The target is a UPF0113 domain-containing protein from the TACK group.

Target sequence: MKAKAITNFLSGLGVPLVINPDLVIEKNGRYYLTNPVLKQIIRQDFFYAGVFLGKVKNGKFFPSFNLLTMISKKGANRIIIDKKSAWLFICGRDILVKGVIRILGPAKKNSNVLVVNEFGECLGFGKIVGNLSNKERSNDVAVQNVSDIGDFLRRER

Starting minibinder: GRYRQRSGNDEERFERVRQIVRLLTRALAASDELEAAGGRDAALRARRDQLFDAADELLEALEIAERTGVDFDLEIDVN

Folding the sequences together gives this model.
């Protein structure tokens, strides 16, 4: 359905109601948040629209930075990580159990979680693959890096 | 940017990482605005690229400092 990829992504992060799907438009696999006035105008295939939310490629949803930042402020499931882990994460590395300072929201294995530094800045998101509270295995991978703000430096401009 | 040799400590390293995060955050905001404009804003593209280049320079300097044990104090002027 329309916006299904976005709603599935948001539900997985504990914020299923943050975006009104009736105000989401799609153009060439890209999704934008509009308002009722803009929606009537841009339905005629104008080449720009409201706030960019992300894109779907090969059936996978790739959220925009705007979307991640917005939902982090609206209570999406997230972890706070220490300064060393924040460095390694933006370099593309996974997060170890010992790097997790705080867990906000459910932390089910195979769920997505936002990754936030000690200053409240969203650095991206990952997939929970370990027990985030298991101090006996502090060197185990807790969260696998899925998307980080440093990724653009490694790929393209 | 200019380089200054400094002793390594966690506070200085942490501040550099924070500068990188701020530059990347600004670059990504510009990138999202460019997507909303259909990729048709040359000034936004140039700003995005400038911010990414600044972040890349800091990352490279920090990686060198990690490898050699010598910290750099880089000044990046993107405003």
């Amino acid at each position: 359905m329309k916006a299904k990829a976005i709603t599935n992504f948001l539900s997985g992060l504990g914020v299923p109601l943050v975006i009104n799907p009736d105000l989401v438009i799609e153009k060439n696999g890209r999704y934008y948040l509009t308002n009722p006035v803009l929606k009537q105008i841009i339905r005629q295939d104008f080449f720009y629209a409201g706030v960019f939310l992300g894109k779907v490629k090969n059936g996978k949803f790739f959220p925009s930075f705007n979307l991640l930042t917005m939902i982090s402020k609206k209570g999406a499931n997230r972890i706070i990580i220490d300064k060393k882990s924040a460095w390694l994460f933006i370099c593309g590395r996974d997060i170890l159990v010992k790097g997790v300072i705080r867990i906000l929201g459910p932390a089910k294995k195979n769920s997505n979680v936002l990754v936030v530094n000690e200053f409240g800045e969203c650095l991206g998101f990952g997939k929970i693959v370990g027990n985030l509270s298991n101090k006996e295995r502090s060197n185990d991978v807790a969260v696998q890096n899925v998307s980080d703000i440093g990724d653009f430096l490694r790929r393209e401009r | 940017g200019r380089y200054r040799q400094r002793s390594g400590n966690d506070e200085e390293r942490f501040e550099r990482v924070r500068q990188i995060v701020r530059l990347l955050t600004r670059a990504l905001a510009a990138s999202d605005e460019l997507e909303a404009a259909g990729g048709r804003d040359a000034a936004l593209r140039a700003r995005r690229d400038q911010l990414f280049d600044a972040a890349d320079e800091l990352l490279e300097a920090l990686e060198i400092a990690e490898r050699t044990g010598v910290d750099f104090d880089l000044e990046i002027d993107v405003n």

All structures here are predictions, and every effect on binding is computed from them rather than measured.

The first mutant is Ala55Pro, in the binder's second helix, where alanine only grazes the target's Leu153. The calculation strongly disfavors it, and no reliable binding pose emerges. Proline lacks the backbone NH that a helical hydrogen bond needs, so it probably distorts the helix. The starting design remains the current lead.

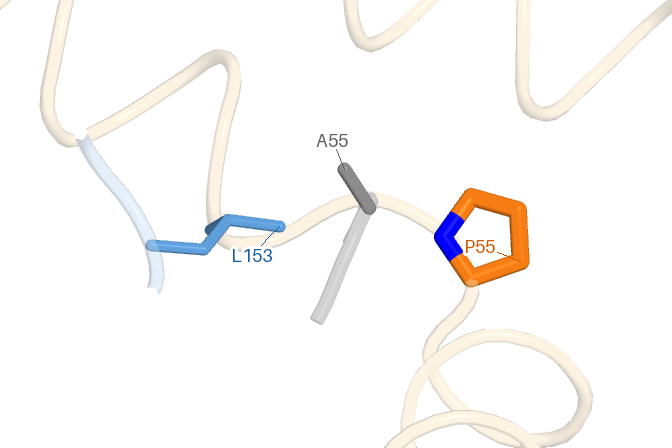
Ala55Pro, overlaid on the earlier pose near Leu153, with the old side chain gray, the new one orange and target residues blue. The close-ups each come from a single predicted structure, whose polar contacts are dashed; some don't hold up in repeat predictions, and the text doesn't count them.

Arg40Tyr changes a binder loop residue that has no consistent contact with the target. This substitution is expected to hurt. The tyrosine hydrogen-bonds to the target's Trp87, but with the binder docked differently, so the new bond seems a poor trade for the original arrangement.

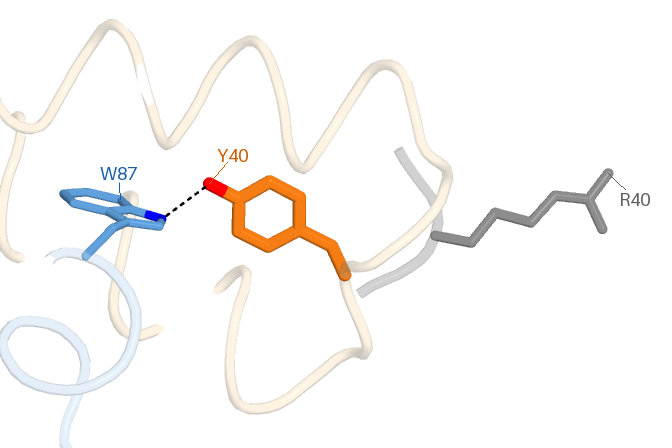
Arg40Tyr and the target's Trp87, with the old binder overlaid on the new pose.

In the second helix, Asp49Met replaces another residue with no lasting hold on the target. The calculation is essentially indifferent. Methionine finds no steady partner either, which may be why swapping a charge for a greasy side chain matters so little. Asp49 stays.

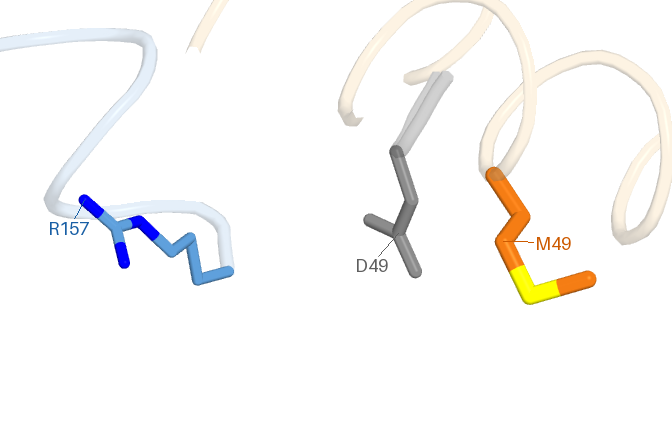
Asp49Met beside the target's Arg157.

Leu24Gln moves to the first helix, where leucine rests against the target's Ile149 and Leu153. It is expected to hurt badly, and the complex can no longer be modelled with confidence. Glutamine's polar amide is likely a poor replacement for hydrocarbon against these two nonpolar residues.

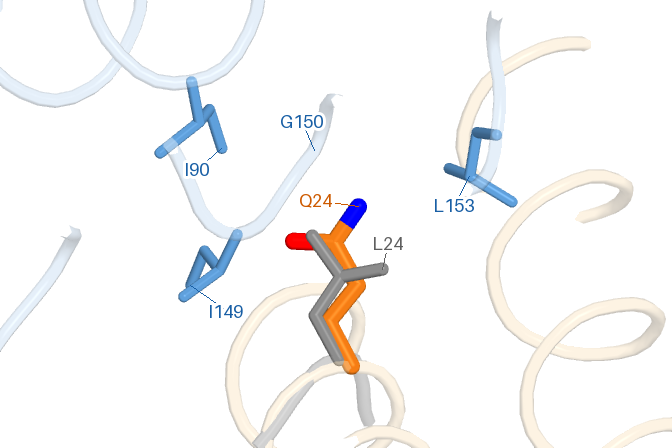
Leu24Gln, overlaid on the earlier pose among the target's Ile90, Ile149, Gly150 and Leu153.

Near the end of the first helix, Ala37Ser adds a hydroxyl to a residue that brushes the target's Phe47 and Tyr48. The calculation favors this mutant, and it becomes the current lead. Serine only skims Tyr48, and the binder's Leu28 loses contact with the target's Phe152, so the contacts offer no explanation. A small polar group may simply suit this edge of the interface.

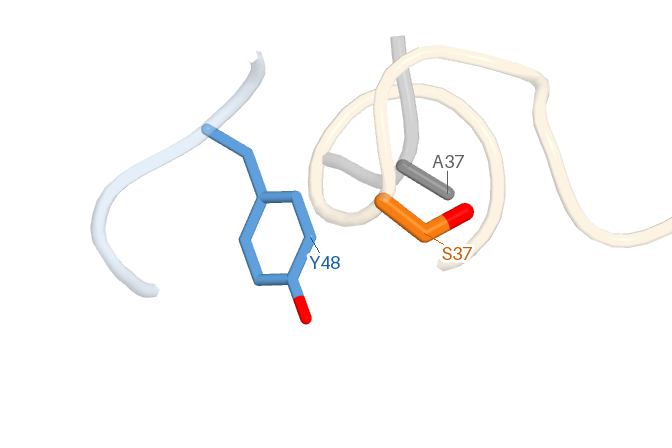
Ala37Ser next to the target's Tyr48.

With Ser37 in place, Glu63Lys reverses a charge in the second helix, at a residue that lightly touches the target's Cys91. The substitution is heavily disfavored by the calculation. Lysine settles against Cys91 but brings its positive charge close to the target's Arg154, and repulsion is a plausible cause. Although some packing is gained elsewhere, the binder's Asp32 also loses its hydrogen bond to the backbone of the target's Phe65.

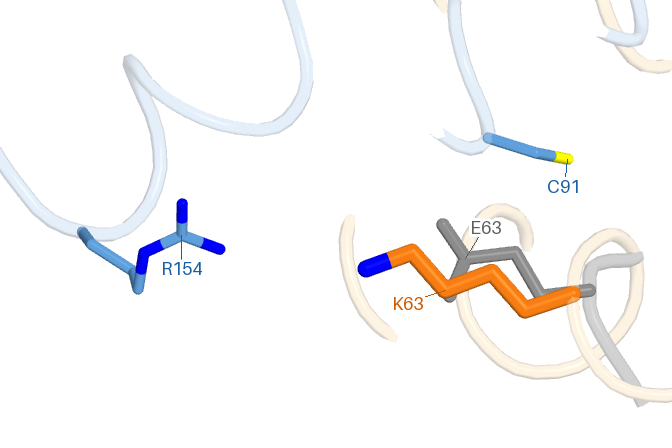
Glu63Lys with the target's Cys91 and Arg154, the old binder overlaid on the new pose.

Phe14Tyr puts a hydroxyl on a first-helix ring that lies against the target's Lys83 and Lys84. It is expected to hurt. Tyrosine keeps Lys83 but loses Lys84. An aromatic ring can pack along the hydrocarbon stems of lysines, and the extra hydroxyl may disturb that fit without earning a hydrogen bond in return.

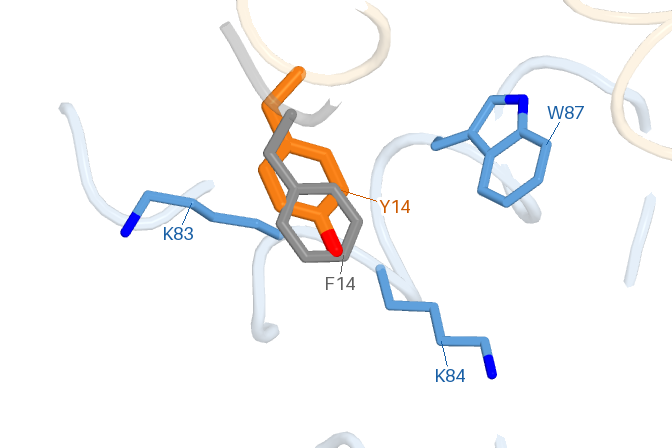
Phe14Tyr near the target's Lys83, Lys84 and Trp87.

Leu24Pro returns to the leucine that covers the target's Ile149 and Leu153. The calculation comes out firmly against it and yields no trustworthy pose. Proline probably does double damage here, bending the first helix while removing the reach needed to cover that nonpolar patch.

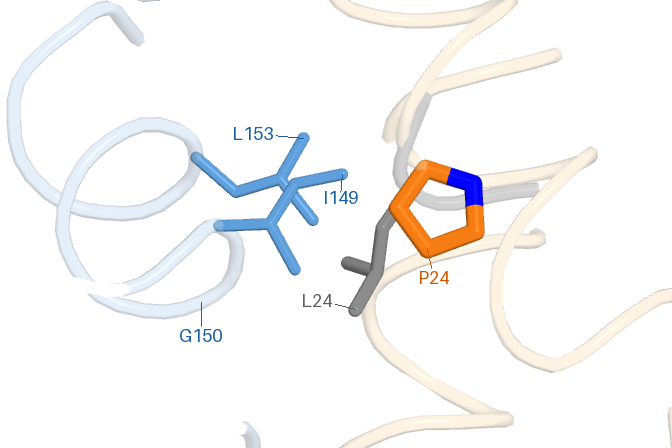
Leu24Pro by the target's Ile149, Gly150 and Leu153.

The first helix's Arg18 leans on the target's Phe119, and Arg18Phe offers that ring an aromatic partner. This mutant is expected to hurt considerably. Phenylalanine still meets Phe119, while the binder's Asp32 and Asp56 lose their packing on the target's Phe52 and Leu153, respectively. Arginine may fit better because it can both lie against a ring and complement the negative charge of the target's nearby Glu121.

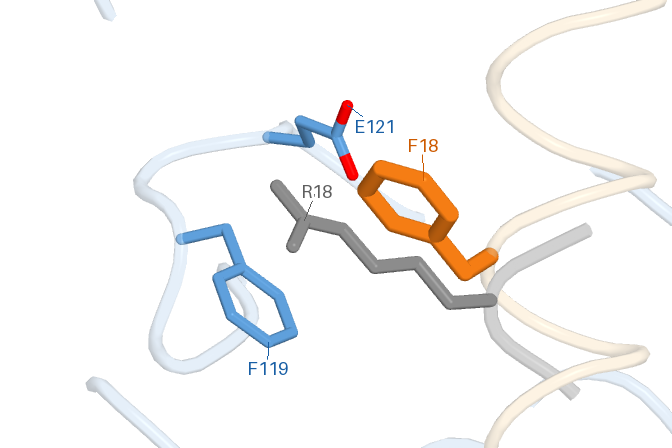
Arg18Phe alongside the target's Phe119 and Glu121.

Arg40Val places a small, branched side chain in the loop, where arginine has no regular target partner. The calculation disfavors it by a wide margin. Valine makes no steady contact either, yet the pose shifts and the binder's Arg13 comes away from the target's Trp87. Since tyrosine also moved the binder, Arg40 may matter indirectly, perhaps through the shape or charge of the loop.

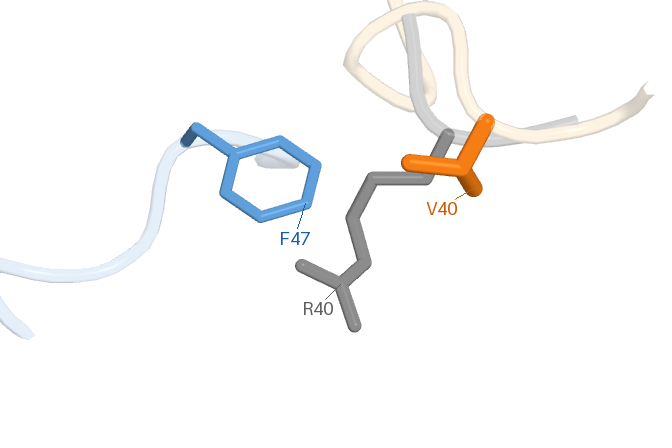
Arg40Val near the target's Phe47.

Leu24Lys introduces a charge where leucine packs against the target's Ile149 and Leu153. It is expected neither to help nor to hurt appreciably, so the current lead keeps leucine. Lysine retains both contacts, packs on the target's Phe152 and hydrogen-bonds to its backbone, and forms a salt bridge with the target's Glu156. The pose shifts, trading some contacts along the first helix for others.

Why would lysine be tolerated when glutamine is not? Its longer hydrocarbon stem can probably stand in for leucine while carrying the charged tip out to polar partners.

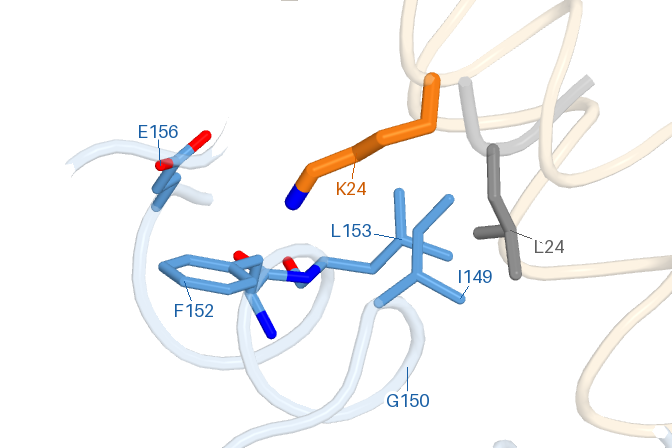
Leu24Lys among the target's Ile149, Gly150, Phe152, Leu153 and Glu156.

Ala36Asp alters a first-helix residue in glancing contact with the target's Tyr32, Tyr48, Ala49, Gly50 and Phe52. The calculation strongly disfavors the mutant and cannot place it reliably. So many light contacts around a methyl group suggest a tight space, where a larger, charged carboxylate would be crowded and cut off from water.

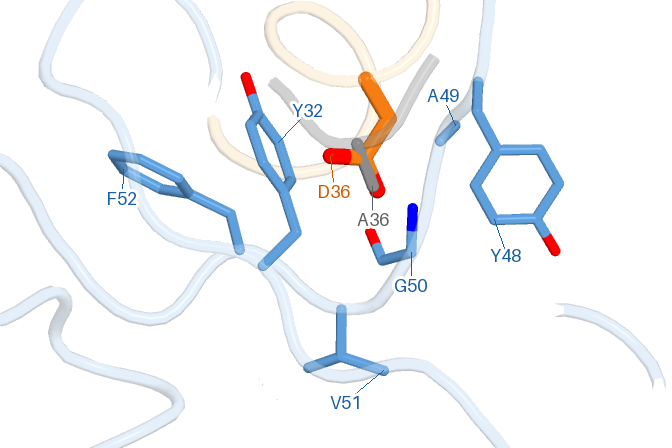
Ala36Asp with the target's Tyr32, Tyr48, Ala49, Gly50, Val51 and Phe52.

Leu28Val shortens a first-helix side chain that sits on the target's Phe65 and Ile149. This is expected to hurt a great deal. Valine keeps both partners and adds the target's Phe152, but the binder's Arg13 and Glu66 lose the target's Trp87, even as its Leu59 gains that contact. Valine branches right beside the backbone and suits helices less well than leucine, which may unsettle packing some distance away.

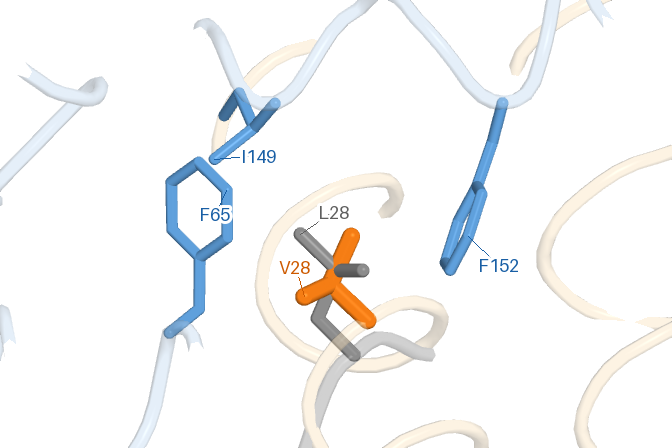
Leu28Val against the target's Phe65, Ile149 and Phe152.

Ala36Pro revisits the alanine that grazes the target's Tyr32, Phe52 and the stretch from Tyr48 to Gly50. It is sharply disfavored by the calculation, with no dependable pose. Proline is uncharged, but its ring adds bulk and disrupts helical hydrogen bonding. Together with the aspartate result, this suggests that the position needs a small, helix-friendly residue.

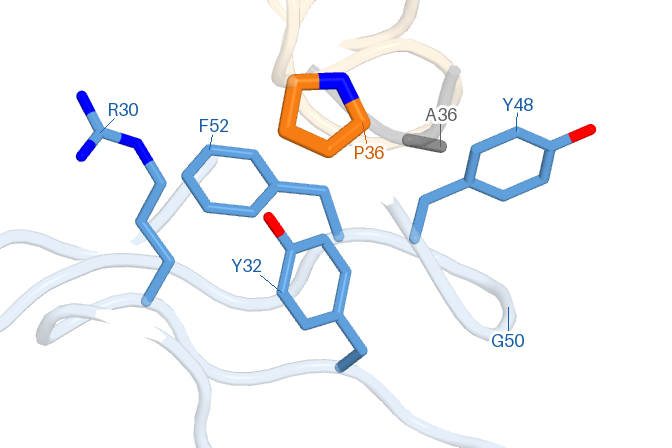
Ala36Pro, overlaid on the earlier pose by the target's Arg30, Tyr32, Tyr48, Gly50 and Phe52.

Arg40Tyr comes up again, now alongside Ser37, with the loop arginine still making no steady target contact. In this background it is expected to hurt severely. As before, tyrosine hydrogen-bonds to the target's Trp87 in a different docking arrangement. A new hydrogen bond appears to be worth little if the rest of the interface has to move.

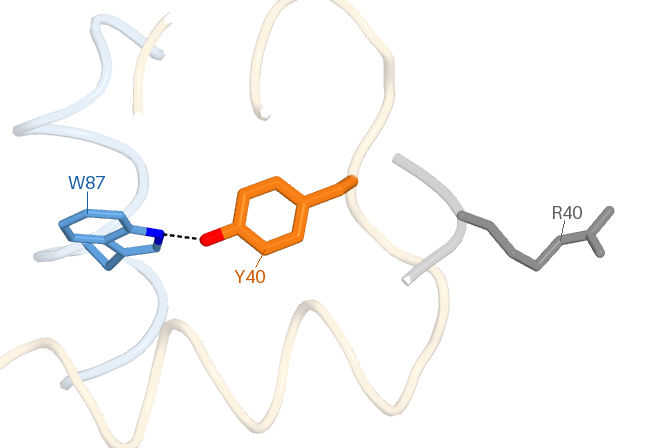
Arg40Tyr in the Ser37 design with the target's Trp87, the old binder overlaid on the new pose.

Val17Leu adds one carbon to a first-helix residue that packs against the target's Trp87. The calculation disfavors it. Leucine still touches Trp87, but the binder's Arg13 loses that ring and its Phe14 loses the target's Lys84. The longer side chain may act as a wedge, holding its neighbors off the surface.

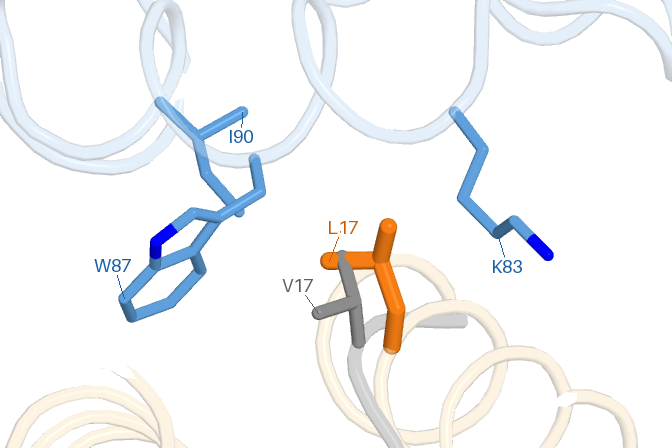
Val17Leu near the target's Lys83, Trp87 and Ile90.

Leu28Ala trims the leucine on the target's Phe65 and Ile149 down to a methyl group. The substitution is expected to hurt, though less than valine. Alanine touches the target's Phe65 and Phe152 but not Ile149. The binder's Val21 loses Ile149 too, and its Glu35 comes near the like-charged Glu156 of the target. Leucine probably supplies both reach and helix stability, with alanine preserving the latter and valine compromising both.

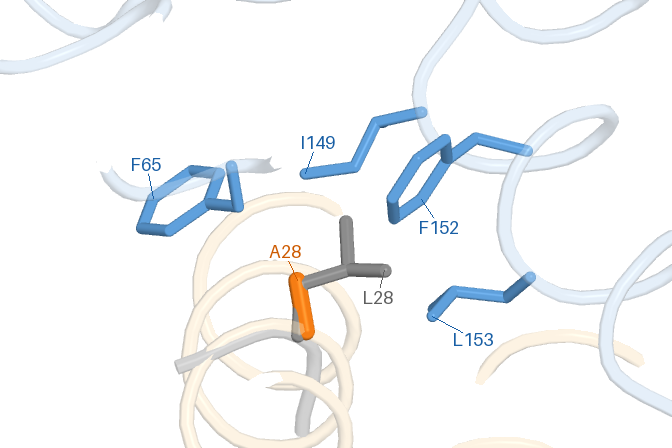
Leu28Ala with the target's Phe65, Ile149, Phe152 and Leu153.

Thr25Phe puts a large ring on the first helix, where threonine contacts the target's Phe65. This mutant is disfavored by the calculation. Phenylalanine keeps Phe65 and also reaches the target's Glu121 and Ile149. Despite other gains in packing, the binder's Val21 loses Glu121 and its Asp56 loses the target's Leu153, so the ring may be displacing useful contacts as it makes its own.

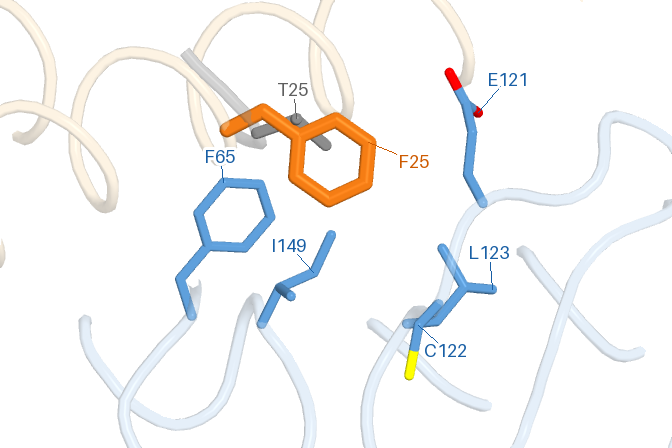
Thr25Phe among the target's Phe65, Glu121, Cys122, Leu123 and Ile149.

In the second helix, Glu66Asp keeps the negative charge but shortens a side chain that rests on the target's Trp87. The calculation strongly favors it, and it becomes the current lead. Aspartate packs against the target's Trp87 and Leu88 and forms a salt bridge with its Arg93.

The pose shifts as well. The binder's Asp10 now packs on the target's Lys84 and hydrogen-bonds to Trp87, and its Glu11 meets the target's Lys83, while its Phe14 and Val21 give up some contacts. The shorter side chain may let the binder settle into a position that serves both helices.

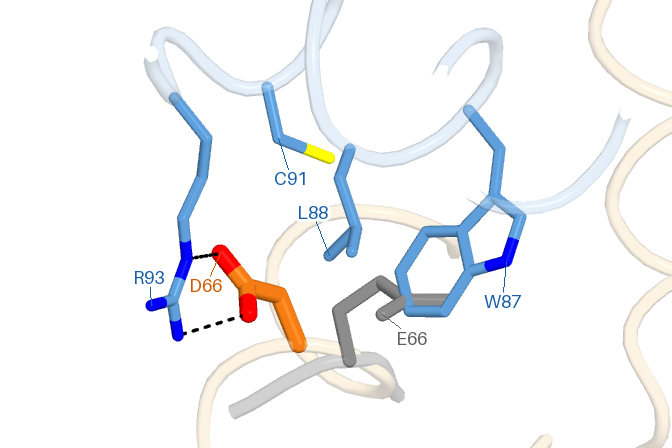
Glu66Asp with the target's Trp87, Leu88, Cys91 and Arg93, the old binder overlaid on the new pose.

The best design overall carries Ala37Ser and Glu66Asp. It is expected to bind far better than the starting design, and its interface is predicted with confidence.

Final minibinder: GRYRQRSGNDEERFERVRQIVRLLTRALAASDELEASGGRDAALRARRDQLFDAADELLEALEIADRTGVDFDLEIDVN

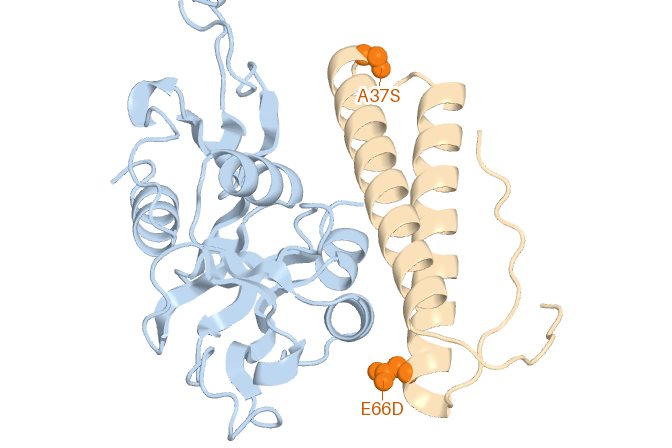
The whole final complex, with the target pale blue, the binder pale orange and the side chains that differ from the start as orange spheres.

Against this target, the predictions favor two intact helices with closely fitted nonpolar side chains. The binder's Val17 and Leu62 cover the target's Trp87 and Ile90. Its Leu24, Leu28, Phe52, Ala55 and Leu59 spread across the surface that includes the target's Phe65, Ile149 and Leu153, and its Phe14 lies between the target's Lys83 and Phe119. Size seems to matter in both directions: the calculation prefers valine at binder position 17, threonine at 25 and alanine at 36 to larger residues, but leucine at 28 to smaller ones. Position 24 appears to need a substantial stretch of hydrocarbon, from leucine or lysine.

Around this core, the predictions favor complementary charges. The binder's Asp66 pairs with the target's Arg93, its Asp53 and Asp56 with the target's Arg157, and its Arg18 with the target's Glu121. They also favor serine at binder position 37 and arginine at 40, for reasons the contacts leave unclear. They weigh against proline in the helices, a positive charge near the target's Arg154, and bulkier side chains that make new contacts at the expense of the surrounding fit.